# Tuning a minibinder against an Aha1-like domain

The target is Activator of Hsp90 ATPase homologue 1/2-like C-terminal domain-containing protein, or a domain of it: MGFTKTYLFVSFGREPANMKDYKKYFNIPALPEEVFAALTNPATIQLWTGERAEMSTEPGSEFSMWEDSIVGKNLEFEVGRKIVQQWYFGEDEEAPSIVTIILHPGKKGTDAELRHTNIPDEAYEDIVDGWQESYFGALIDFYKE

The starting binder has 63 residues: EELSPRRLVREIAFELLDEVEDEEEKQELIEIIRRIFAILFGFFGGYAFYYFYGRRRRFRRRR

This is the structural model for those sequences.
């Protein structure tokens, strides 16, 4: 994760808008219903993230995680199995960024299947690092025994 | 069949949080639980998941 001016190219915003997709599986040592609750219960979210969250399982509801660092709208839920969200990346909403998390039972808990579409190219590395370290990395650490 | 100490503490934490309805008391309990996890298991939580030059846009969409 880089914070230098060199990382932000001068022509960064002059390239045609490129969007990238990200797909990855994460093995979490918890049952799918436990993982689902950890992603949808605000108090539980606060336990593993360390920061306040607003979250519900009502389709159409807006959510916030990490004190508004991640904000968006819940689109679909299958209890214990699937979460679909739109994540907000800017003022232009013509290219929605969609997060889909599917929770598969696995040998040692849950194999969480993450798909994140239409990530702005300028955000891609930060988003991928965040999924690996702050989101699923922290969630895995929270449930390890 | 037996729960590890870490899992046991986690399950007790969930039960305690389910019993508290007052938001201020719940927040105090969350902080106590987080301190217990940090002391007993070295767990401090995830770092902020953020995007540098999109940060203000995300906040504007909250409400």
């Amino acid at each position: 994760m880089g914070f230098t001016k060199t990382y932000l190219f001068v022509s960064f915003g002059r390239e045609p808008a490129n969007m990238k997709d990200y797909k990855k599986y994460f093995n979490i040592p918890a049952l799918p219903e436990e993982v689902f609750a950890a992603l949808t219960n605000p108090a539980t979210i606060q336990l593993w993230t360390g920061e306040r969250a607003e979250m519900s399982t009502e389709p159409g509801s807006e959510f916030s995680m990490w004190e508004d660092s991640i904000v968006g709208k819940n689109l679909e839920f299958e209890v214990g199995r699937k979460i679909v969200q739109q994540w907000y990346f800017g003022e232009d909403e013509e290219a929605p960024s969609i997060v889909t998390i599917i929770l598969h039972p696995g040998k040692k808990g849950t194999d969480a299947e993450l798909r994140h579409t239409n990530i702005p190219d300028e955000a891609y590395e930060d988003i991928v690092d965040g999924w690996q370290e702050s989101y699923f990395g922290a969630l895995i650490d929270f449930y390890k025994e | 069949e037996e729960l590890s100490p870490r899992r046991l503490v986690r399950e007790i934490a969930f039960e305690l949080l389910d019993e508290v309805e007052d938001e201020e008391e719940k927040q105090e309990l969350i902080e106590i639980i987080r301190r217990i996890f940090a002391i007993l298991f070295g767990f401090f939580g995830g770092y902020a998941f953020y995007y540098f030059y999109g940060r203000r846009r995300r906040f504007r969409r909250r409400r």

The binder's two helices cover a hydrophobic patch around target Leu47 and Phe142. A long binder loop then passes target Trp48 and reaches a pocket lined by target Trp66, Ile70, Trp87, Ile127 and Tyr135.

All structures and binding effects here come from computation, not experiment. Each step changes the template, meaning the best binder so far.

## Step 1: Phe43Val/Tyr50Ala

In the binder's loop, Phe43 rests against target Trp48, Asp141 and Phe142, while Tyr50 grazes target Ser69. Basically, the pair pushes predicted binding downward, so the template stays.

Val43 only brushes target Asp141, Ala50 has no lasting contact, and the binder shifts. Valine is probably too short to span the target's aromatics, though either change could contribute.

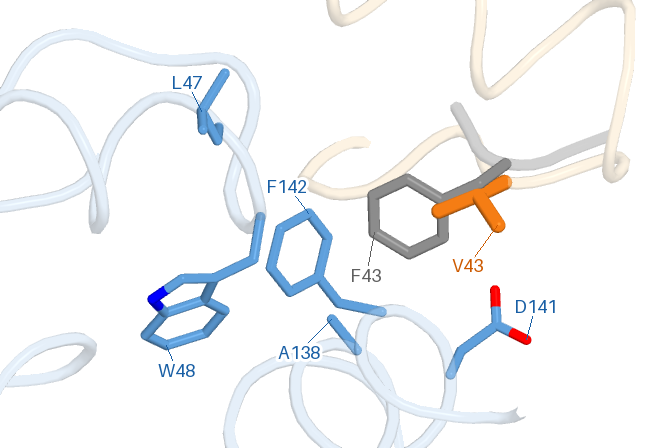
Phe43Val, with the old side chain gray, the new one orange, and target residues including Trp48, Asp141 and Phe142 blue. Dashes in these pictures mark polar contacts in a single prediction; some don't hold up in repeat predictions, and the text doesn't count them.

## Step 2: Arg6Lys/Tyr47Arg

Binder Arg6, in the first helix, pairs with target Asp141 but sits near the positive target Lys144. Binder Tyr47 hydrogen-bonds through its backbone to target Ser134. When you put both changes in, predicted affinity rises, and this becomes the template.

The binder shifts, and Lys6 hydrogen-bonds to the target backbone at Asp141, Phe142 and Lys144. Arg47 keeps its predecessor's bond. Lysine may cap this target helix end with less repulsion, but its effect isn't isolated.

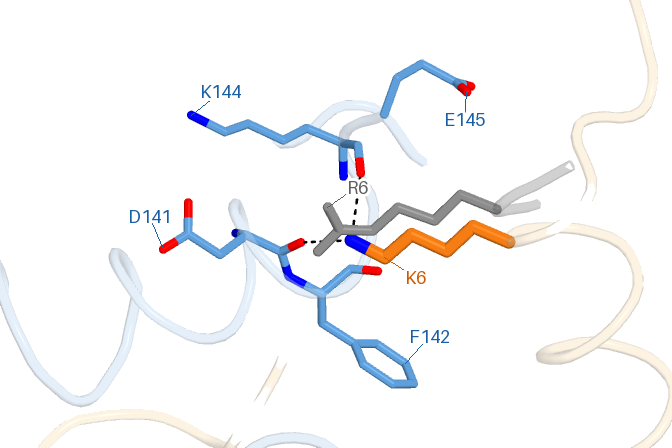
Arg6Lys beside target Asp141, Phe142, Lys144 and Glu145.

## Step 3: Arg60Pro

Arg60, in the binder's tail, now only skims target Glu91. The predicted affinity class for Arg60Pro is essentially unaltered, and the template stays.

Pro60 makes no stable contact, and there was apparently little to lose.

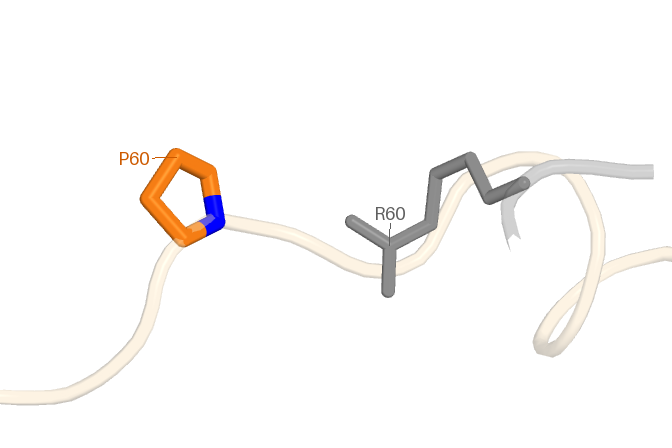
Arg60Pro, with the old binder overlaid on the new pose and no target residue near enough to draw.

## Step 4: Gly45Pro

Binder loop residue Gly45 lightly touches target Trp48, Thr49 and Gly50. Think of Gly45Pro as an upgrade to predicted binding; it carries forward.

Pro45 settles against target Thr49 and Gly50. Binder Ala48 now reaches target Trp66, and binder Arg7 pairs with target Glu34. Proline restricts the backbone, so it plausibly holds the loop in a useful shape while adding contact surface.

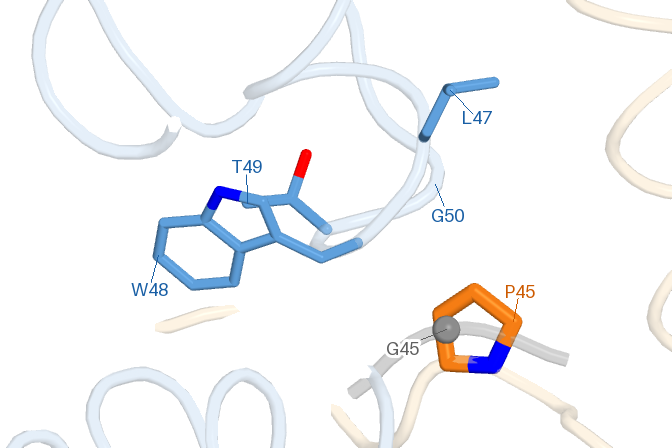
Gly45Pro beside target Leu47, Trp48, Thr49 and Gly50.

## Step 5: Arg7Met/Phe49Trp/Tyr53Phe/Arg55Lys

On the binder, Arg7 pairs with target Glu34, Phe49 fills the pocket, Tyr53 touches target Glu122, and Arg55 has no steady partner. Basically, this set pushes modelled binding downward and is dropped.

Met7 loses the salt bridge, and Phe53 moves to target Ser69 and Ile70. Trp49 still occupies the pocket, but the binder shifts. Making room for the larger ring may be one of several costs.

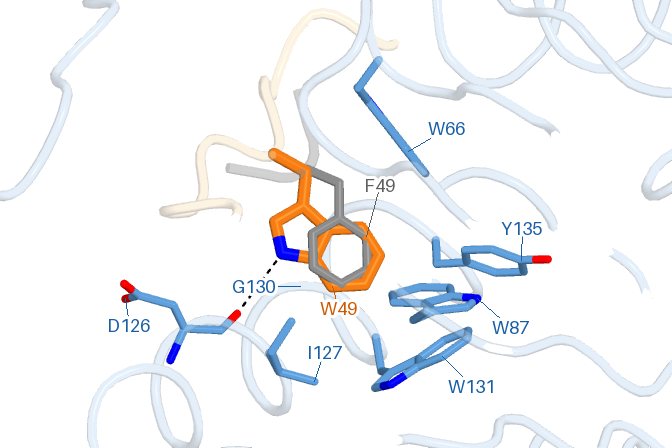
Phe49Trp among target residues including Trp66, Trp87, Asp126 and Tyr135.

## Step 6: Gln27Met

Gln27, in the binder's second helix, hydrogen-bonds to target Gln46 and leans on target Arg52. When you put methionine there, computed affinity falls, so glutamine stays.

Met27 touches both neighbors, but the hydrogen bond disappears and the pose moves. This polar edge seems to prefer an amide to a greasy chain of similar size.

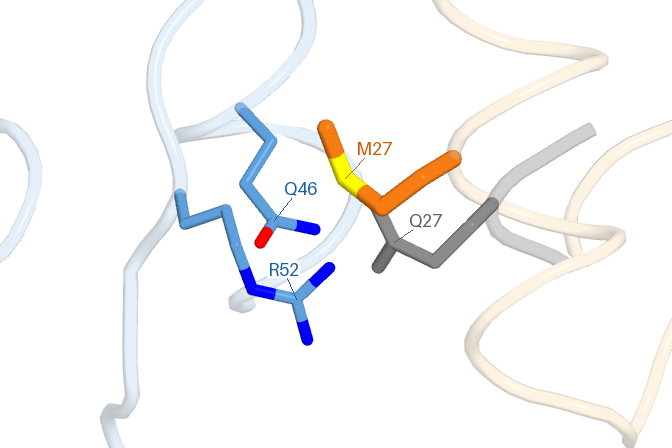
Gln27Met beside target Gln46 and Arg52.

## Step 7: Gln27Tyr/Arg47Asn/Phe49Val/Tyr53Arg

Binder Gln27 bonds to target Gln46, and binder Arg47 to target Asp129 and Ser134. Binder Phe49 sits in the pocket, and Tyr53 against target Glu122. The predicted affinity class is severely compromised, and the template stays.

Asn47 and Val49 disengage and Tyr27 lacks the hydrogen bond, although Arg53 gains a salt bridge to target Asp126. Pulling out of the pocket is a likely cost that an exposed charge pair would struggle to repay.

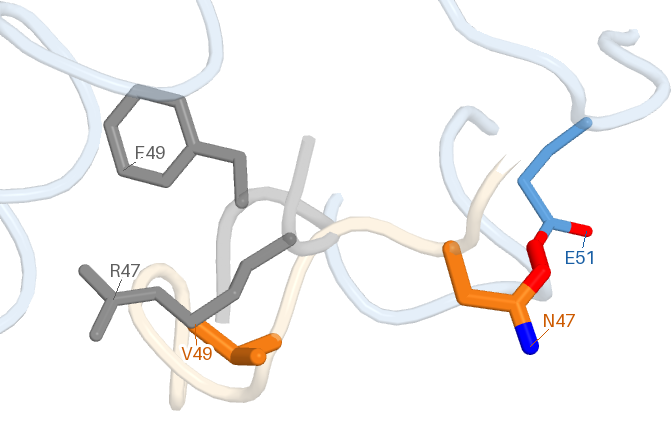
Phe49Val and Arg47Asn with target Glu51, the old binder overlaid on the new pose.

## Step 8: Phe52Tyr

Binder loop residue Phe52 just grazes target Asp126. Think of Phe52Tyr as roughly neutral for predicted binding; the template stays.

Tyr52 finds no steady partner, so the added hydroxyl presumably has little to do.

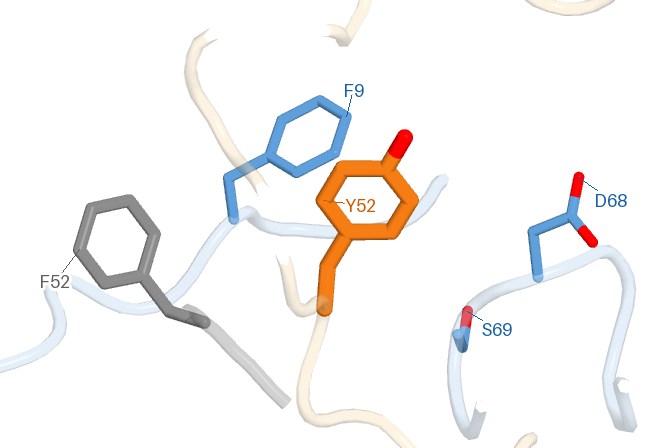
Phe52Tyr with target Phe9, Asp68 and Ser69, the old binder overlaid on the new pose.

## Step 9: Phe49Met

Binder Phe49 contacts the pocket's lining, including target Trp66, Trp87 and Tyr135. Basically, Phe49Met leaves predicted binding about where it was, and phenylalanine stays.

Met49 keeps nearly all those contacts. A flexible hydrophobic chain can apparently stand in for the ring if it reaches far enough.

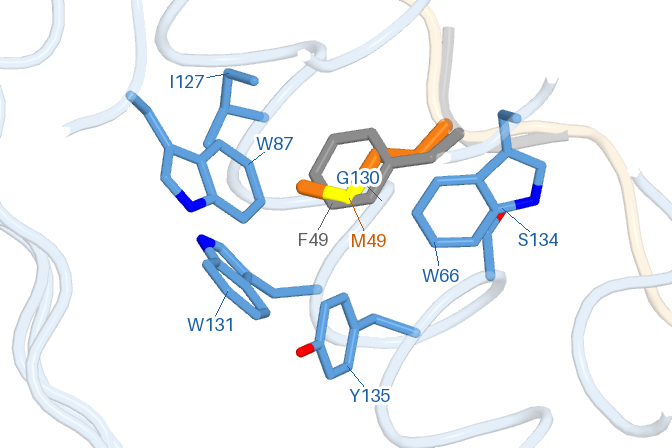
Phe49Met among target residues including Trp66, Trp87, Ile127 and Tyr135.

## Step 10: Pro45Ile

Binder Pro45 lies against target Thr49 and Gly50. When you put isoleucine there, predicted affinity falls sharply, so proline stays.

Ile45 hardly reaches target Gly50, and binder Phe43, Ala48 and Phe49 each lose some packing. Damage spreading along the loop suggests that proline positions its neighbors.

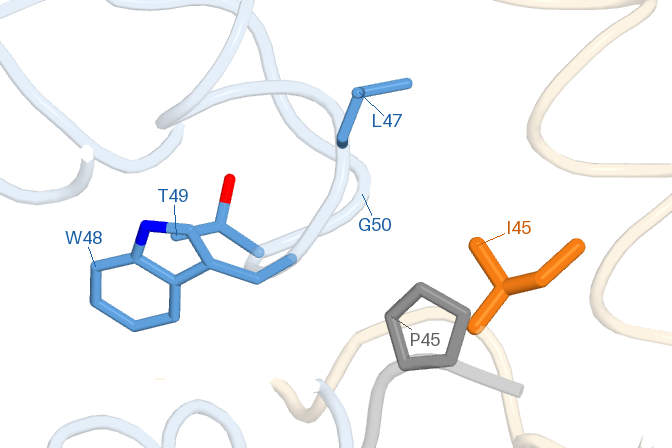
Pro45Ile beside target Leu47, Trp48, Thr49 and Gly50.

## Step 11: Arg34Leu/Phe37Leu/Ala48Gly/Phe52Tyr

In the binder's second helix, Arg34 touches target Leu47 and Gly50, and Phe37 touches target Phe142. In its loop, Ala48 meets target Trp66 and Phe52 grazes target Asp126. The predicted affinity class is improved, and all four changes enter the template.

Leu34 keeps contact with target Leu47, while Leu37 and Tyr52 touch little. The binder backbone gains hydrogen bonds: Gly46 to target Trp48 and Trp66, Arg47 to target Thr49, and Gly48 to target Glu51. Glycine's freedom may let the loop settle closer, though no single change can claim the gain.

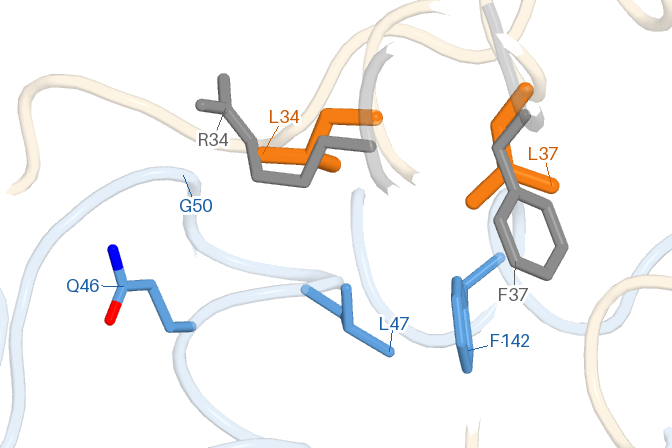
Arg34Leu and Phe37Leu beside target Gln46, Leu47, Gly50 and Phe142.

## Step 12: Gly46Ala

The backbone of binder Gly46 bonds to target Trp48 and Trp66. Think of Gly46Ala as a downgrade to modelled binding; glycine stays.

Ala46 keeps the Trp48 bond and touches target Ser134, but the loop's bonds to target Trp66, Thr49 and Glu51 made by binder residues 46 to 48 are lost. Even a methyl group seems to disturb this close fit.

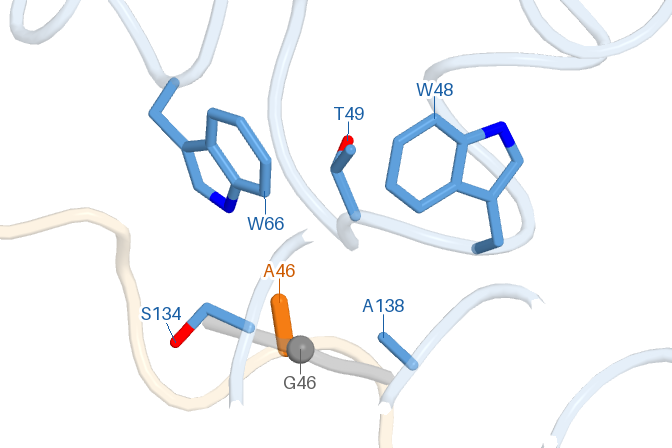
Gly46Ala near target Trp48, Thr49, Trp66, Ser134 and Ala138.

## Step 13: Gly46Tyr/Gly48Met/Phe49His/Tyr50Ser

These binder glycines bond to target Trp48, Trp66 and Glu51. Binder Phe49 fills the pocket, and Tyr50 contacts target Glu51 and Ser69. Basically, the set pushes computed binding downward and is dropped.

The binder shifts, His49 and Ser50 lose their hold, Tyr46 skims target Thr49, and Met48 meets target Ser134. Bulk replacing the glycines and a more polar ring at 49 could both be responsible.

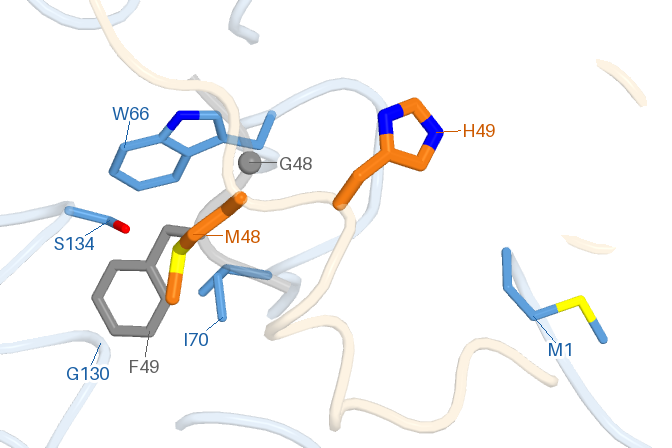
Phe49His and Gly48Met with target residues including Trp66, Ile70 and Ser134, the old binder overlaid on the new pose.

## Step 14: Glu1Leu/Arg10Pro/Phe49Leu/Arg61Lys

Binder Arg10 grips target Phe142 and Tyr143, and binder Phe49 occupies the pocket; Glu1 and Arg61 have no steady partners. When you put these changes in, predicted affinity falls steeply, and the template stays.

The variant can't be placed reliably, so contacts offer no explanation. Proline inside the first helix is a reasonable suspect, since it lacks the backbone NH that helices rely on.

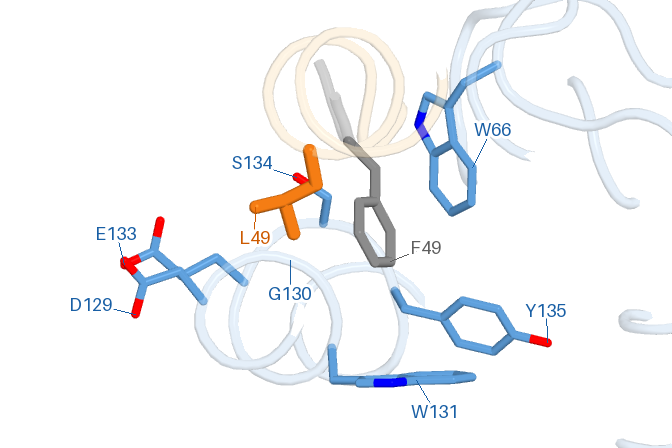
Phe49Leu with target residues including Trp66, Trp131 and Tyr135, the variant overlaid on the template's pose.

## Step 15: Pro45Tyr

Binder Pro45 now rests on target Trp48, Thr49 and Gly50. The predicted affinity class for Pro45Tyr is severely compromised, so proline stays.

Tyr45 keeps those contacts and even bonds to the target Leu47 backbone, but the pose shifts and binder Gly46 loses its bond to target Trp48. As with isoleucine, the missing ingredient is probably proline's backbone constraint.

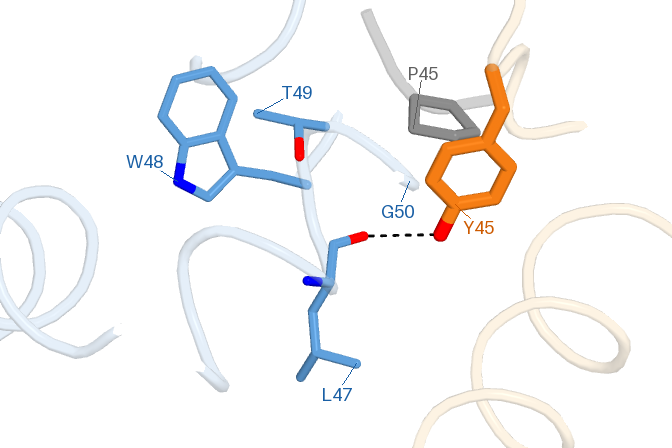
Pro45Tyr beside target Leu47, Trp48, Thr49 and Gly50.

## Step 16: Arg7Glu/Val9Phe/Glu31Ala/Arg55Gly

Of these binder residues, only Arg7 has a steady partner, target Glu34. Think of the set as about neutral for predicted binding; the template stays.

Glu7 loses the salt bridge and sits near the similarly charged target Glu145, while the Gly55 backbone bonds to target Glu122. Other loop contacts come and go, and may simply cancel out.

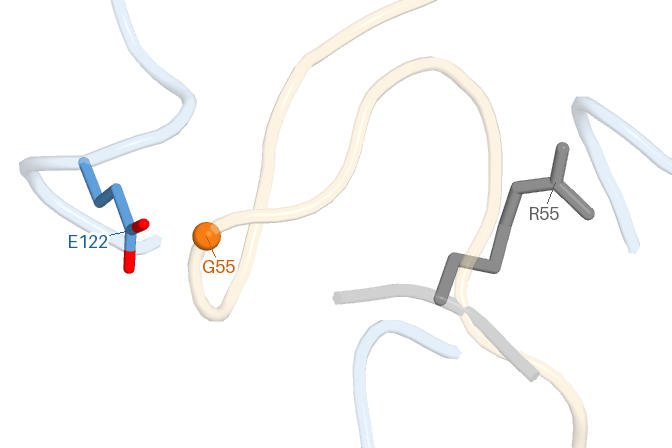
Arg55Gly with target Glu122, the old binder overlaid on the new pose.

## Step 17: Phe43Glu/Tyr51Met

Binder Phe43 lies against target Trp48, Asp141 and Phe142, and binder Tyr51 against target Ile70, Phe89 and Ile127. Basically, the pair pushes predicted binding far downward and is dropped.

Both replacements make only glancing contact, and Glu43 brings a negative charge toward target Asp141. Lost aromatic packing likely matters, though the two changes can't be separated.

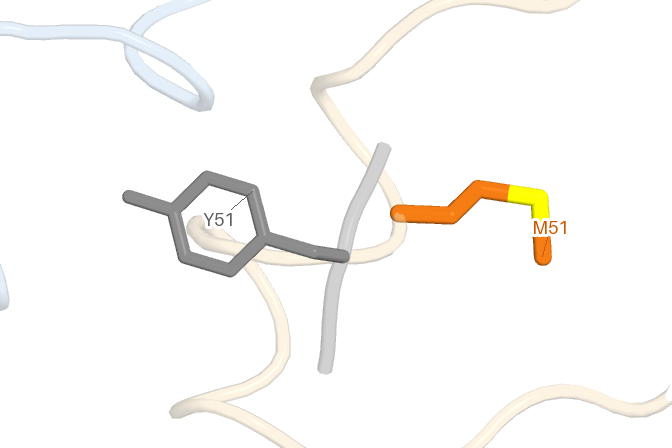
Tyr51Met, with the old binder overlaid on the new pose and no target residue near enough to draw.

## Step 18: Lys6Arg/Leu34Gln/Arg35Ile/Gly48Ala

On the binder, Lys6 bonds to the target backbone around Phe142, Leu34 touches target Leu47, Gly48 bonds to target Glu51, and Arg35 has no steady partner. When you put this set in, modelled affinity falls sharply, and the template stays.

Arg6 crowds the positive target Lys144, Gln34 swaps packing for hydrogen bonds, and Ala48 trades target Glu51 for Trp66 and Ser134. The reversions at 6 and 48 may undo earlier gains, but neither is isolated.

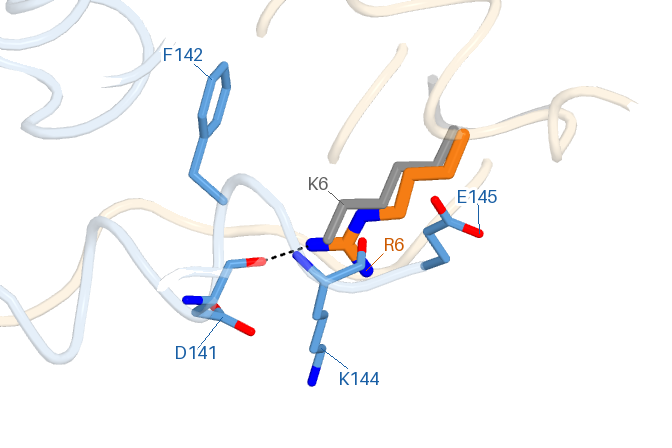
Lys6Arg beside target Asp141, Phe142, Lys144 and Glu145.

## Step 19: Phe14Tyr/Gly46Ala

Phe14, in the binder's first helix, covers target Thr44, Leu47 and Phe142, while binder Gly46 bonds to target Trp48 and Trp66. The predicted affinity class is compromised, and the template stays.

Tyr14 retains only target Phe142, and the loop again loses backbone bonds. Gly46Ala is unfavorable alone, so the tyrosine's share is uncertain.

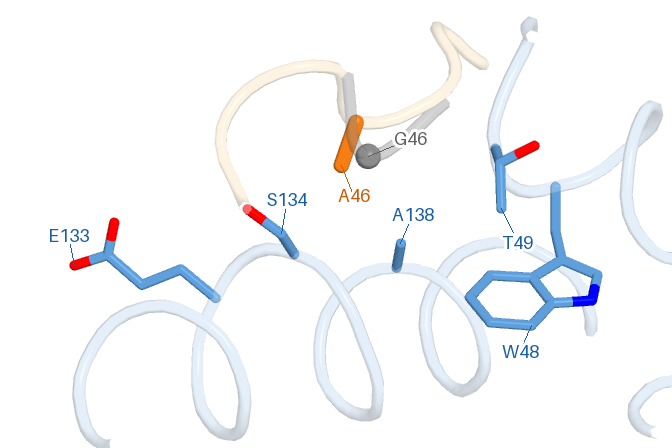
Gly46Ala near target Trp48, Thr49, Glu133, Ser134 and Ala138.

## What this target wants

The best design comes from step 11. It carries Arg6Lys/Arg34Leu/Phe37Leu/Gly45Pro/Tyr47Arg/Ala48Gly/Phe52Tyr and is predicted to bind far better than the start, with a confidently modelled interface.

Its sequence is: EELSPKRLVREIAFELLDEVEDEEEKQELIEIILRILAILFGFFPGRGFYYYYGRRRRFRRRR

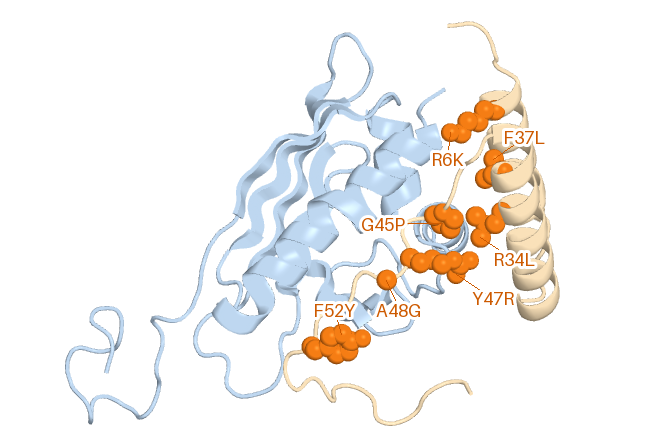
The final complex, with the target pale blue, the binder pale orange and side chains that differ from the start as orange spheres.

On the binder's helices, the predictions favor a hydrophobic face (Phe14, Leu17, Ile30, Ile33 and Leu34) over target Leu47. Polar groups belong at its edges: binder Gln27 for target Gln46, and binder Lys6 and Arg10 for the target backbone around Phe142.

In the binder's loop, they favor proline at 45 and glycine at 46, both supported by single changes, and probably glycine at 48. Position 49 wants a hydrophobic side chain that reaches into the pocket, with phenylalanine and methionine about equal. Aromatics at 43 and 51 also look useful, while positions 52 and 60 tolerate the changes tried.

The predictions argue against replacing Pro45, adding bulk at 46 or removing the amide at 27. With less certainty, because these come in combinations, they also disfavor small or polar residues at 43 and 49, and proline within the first helix.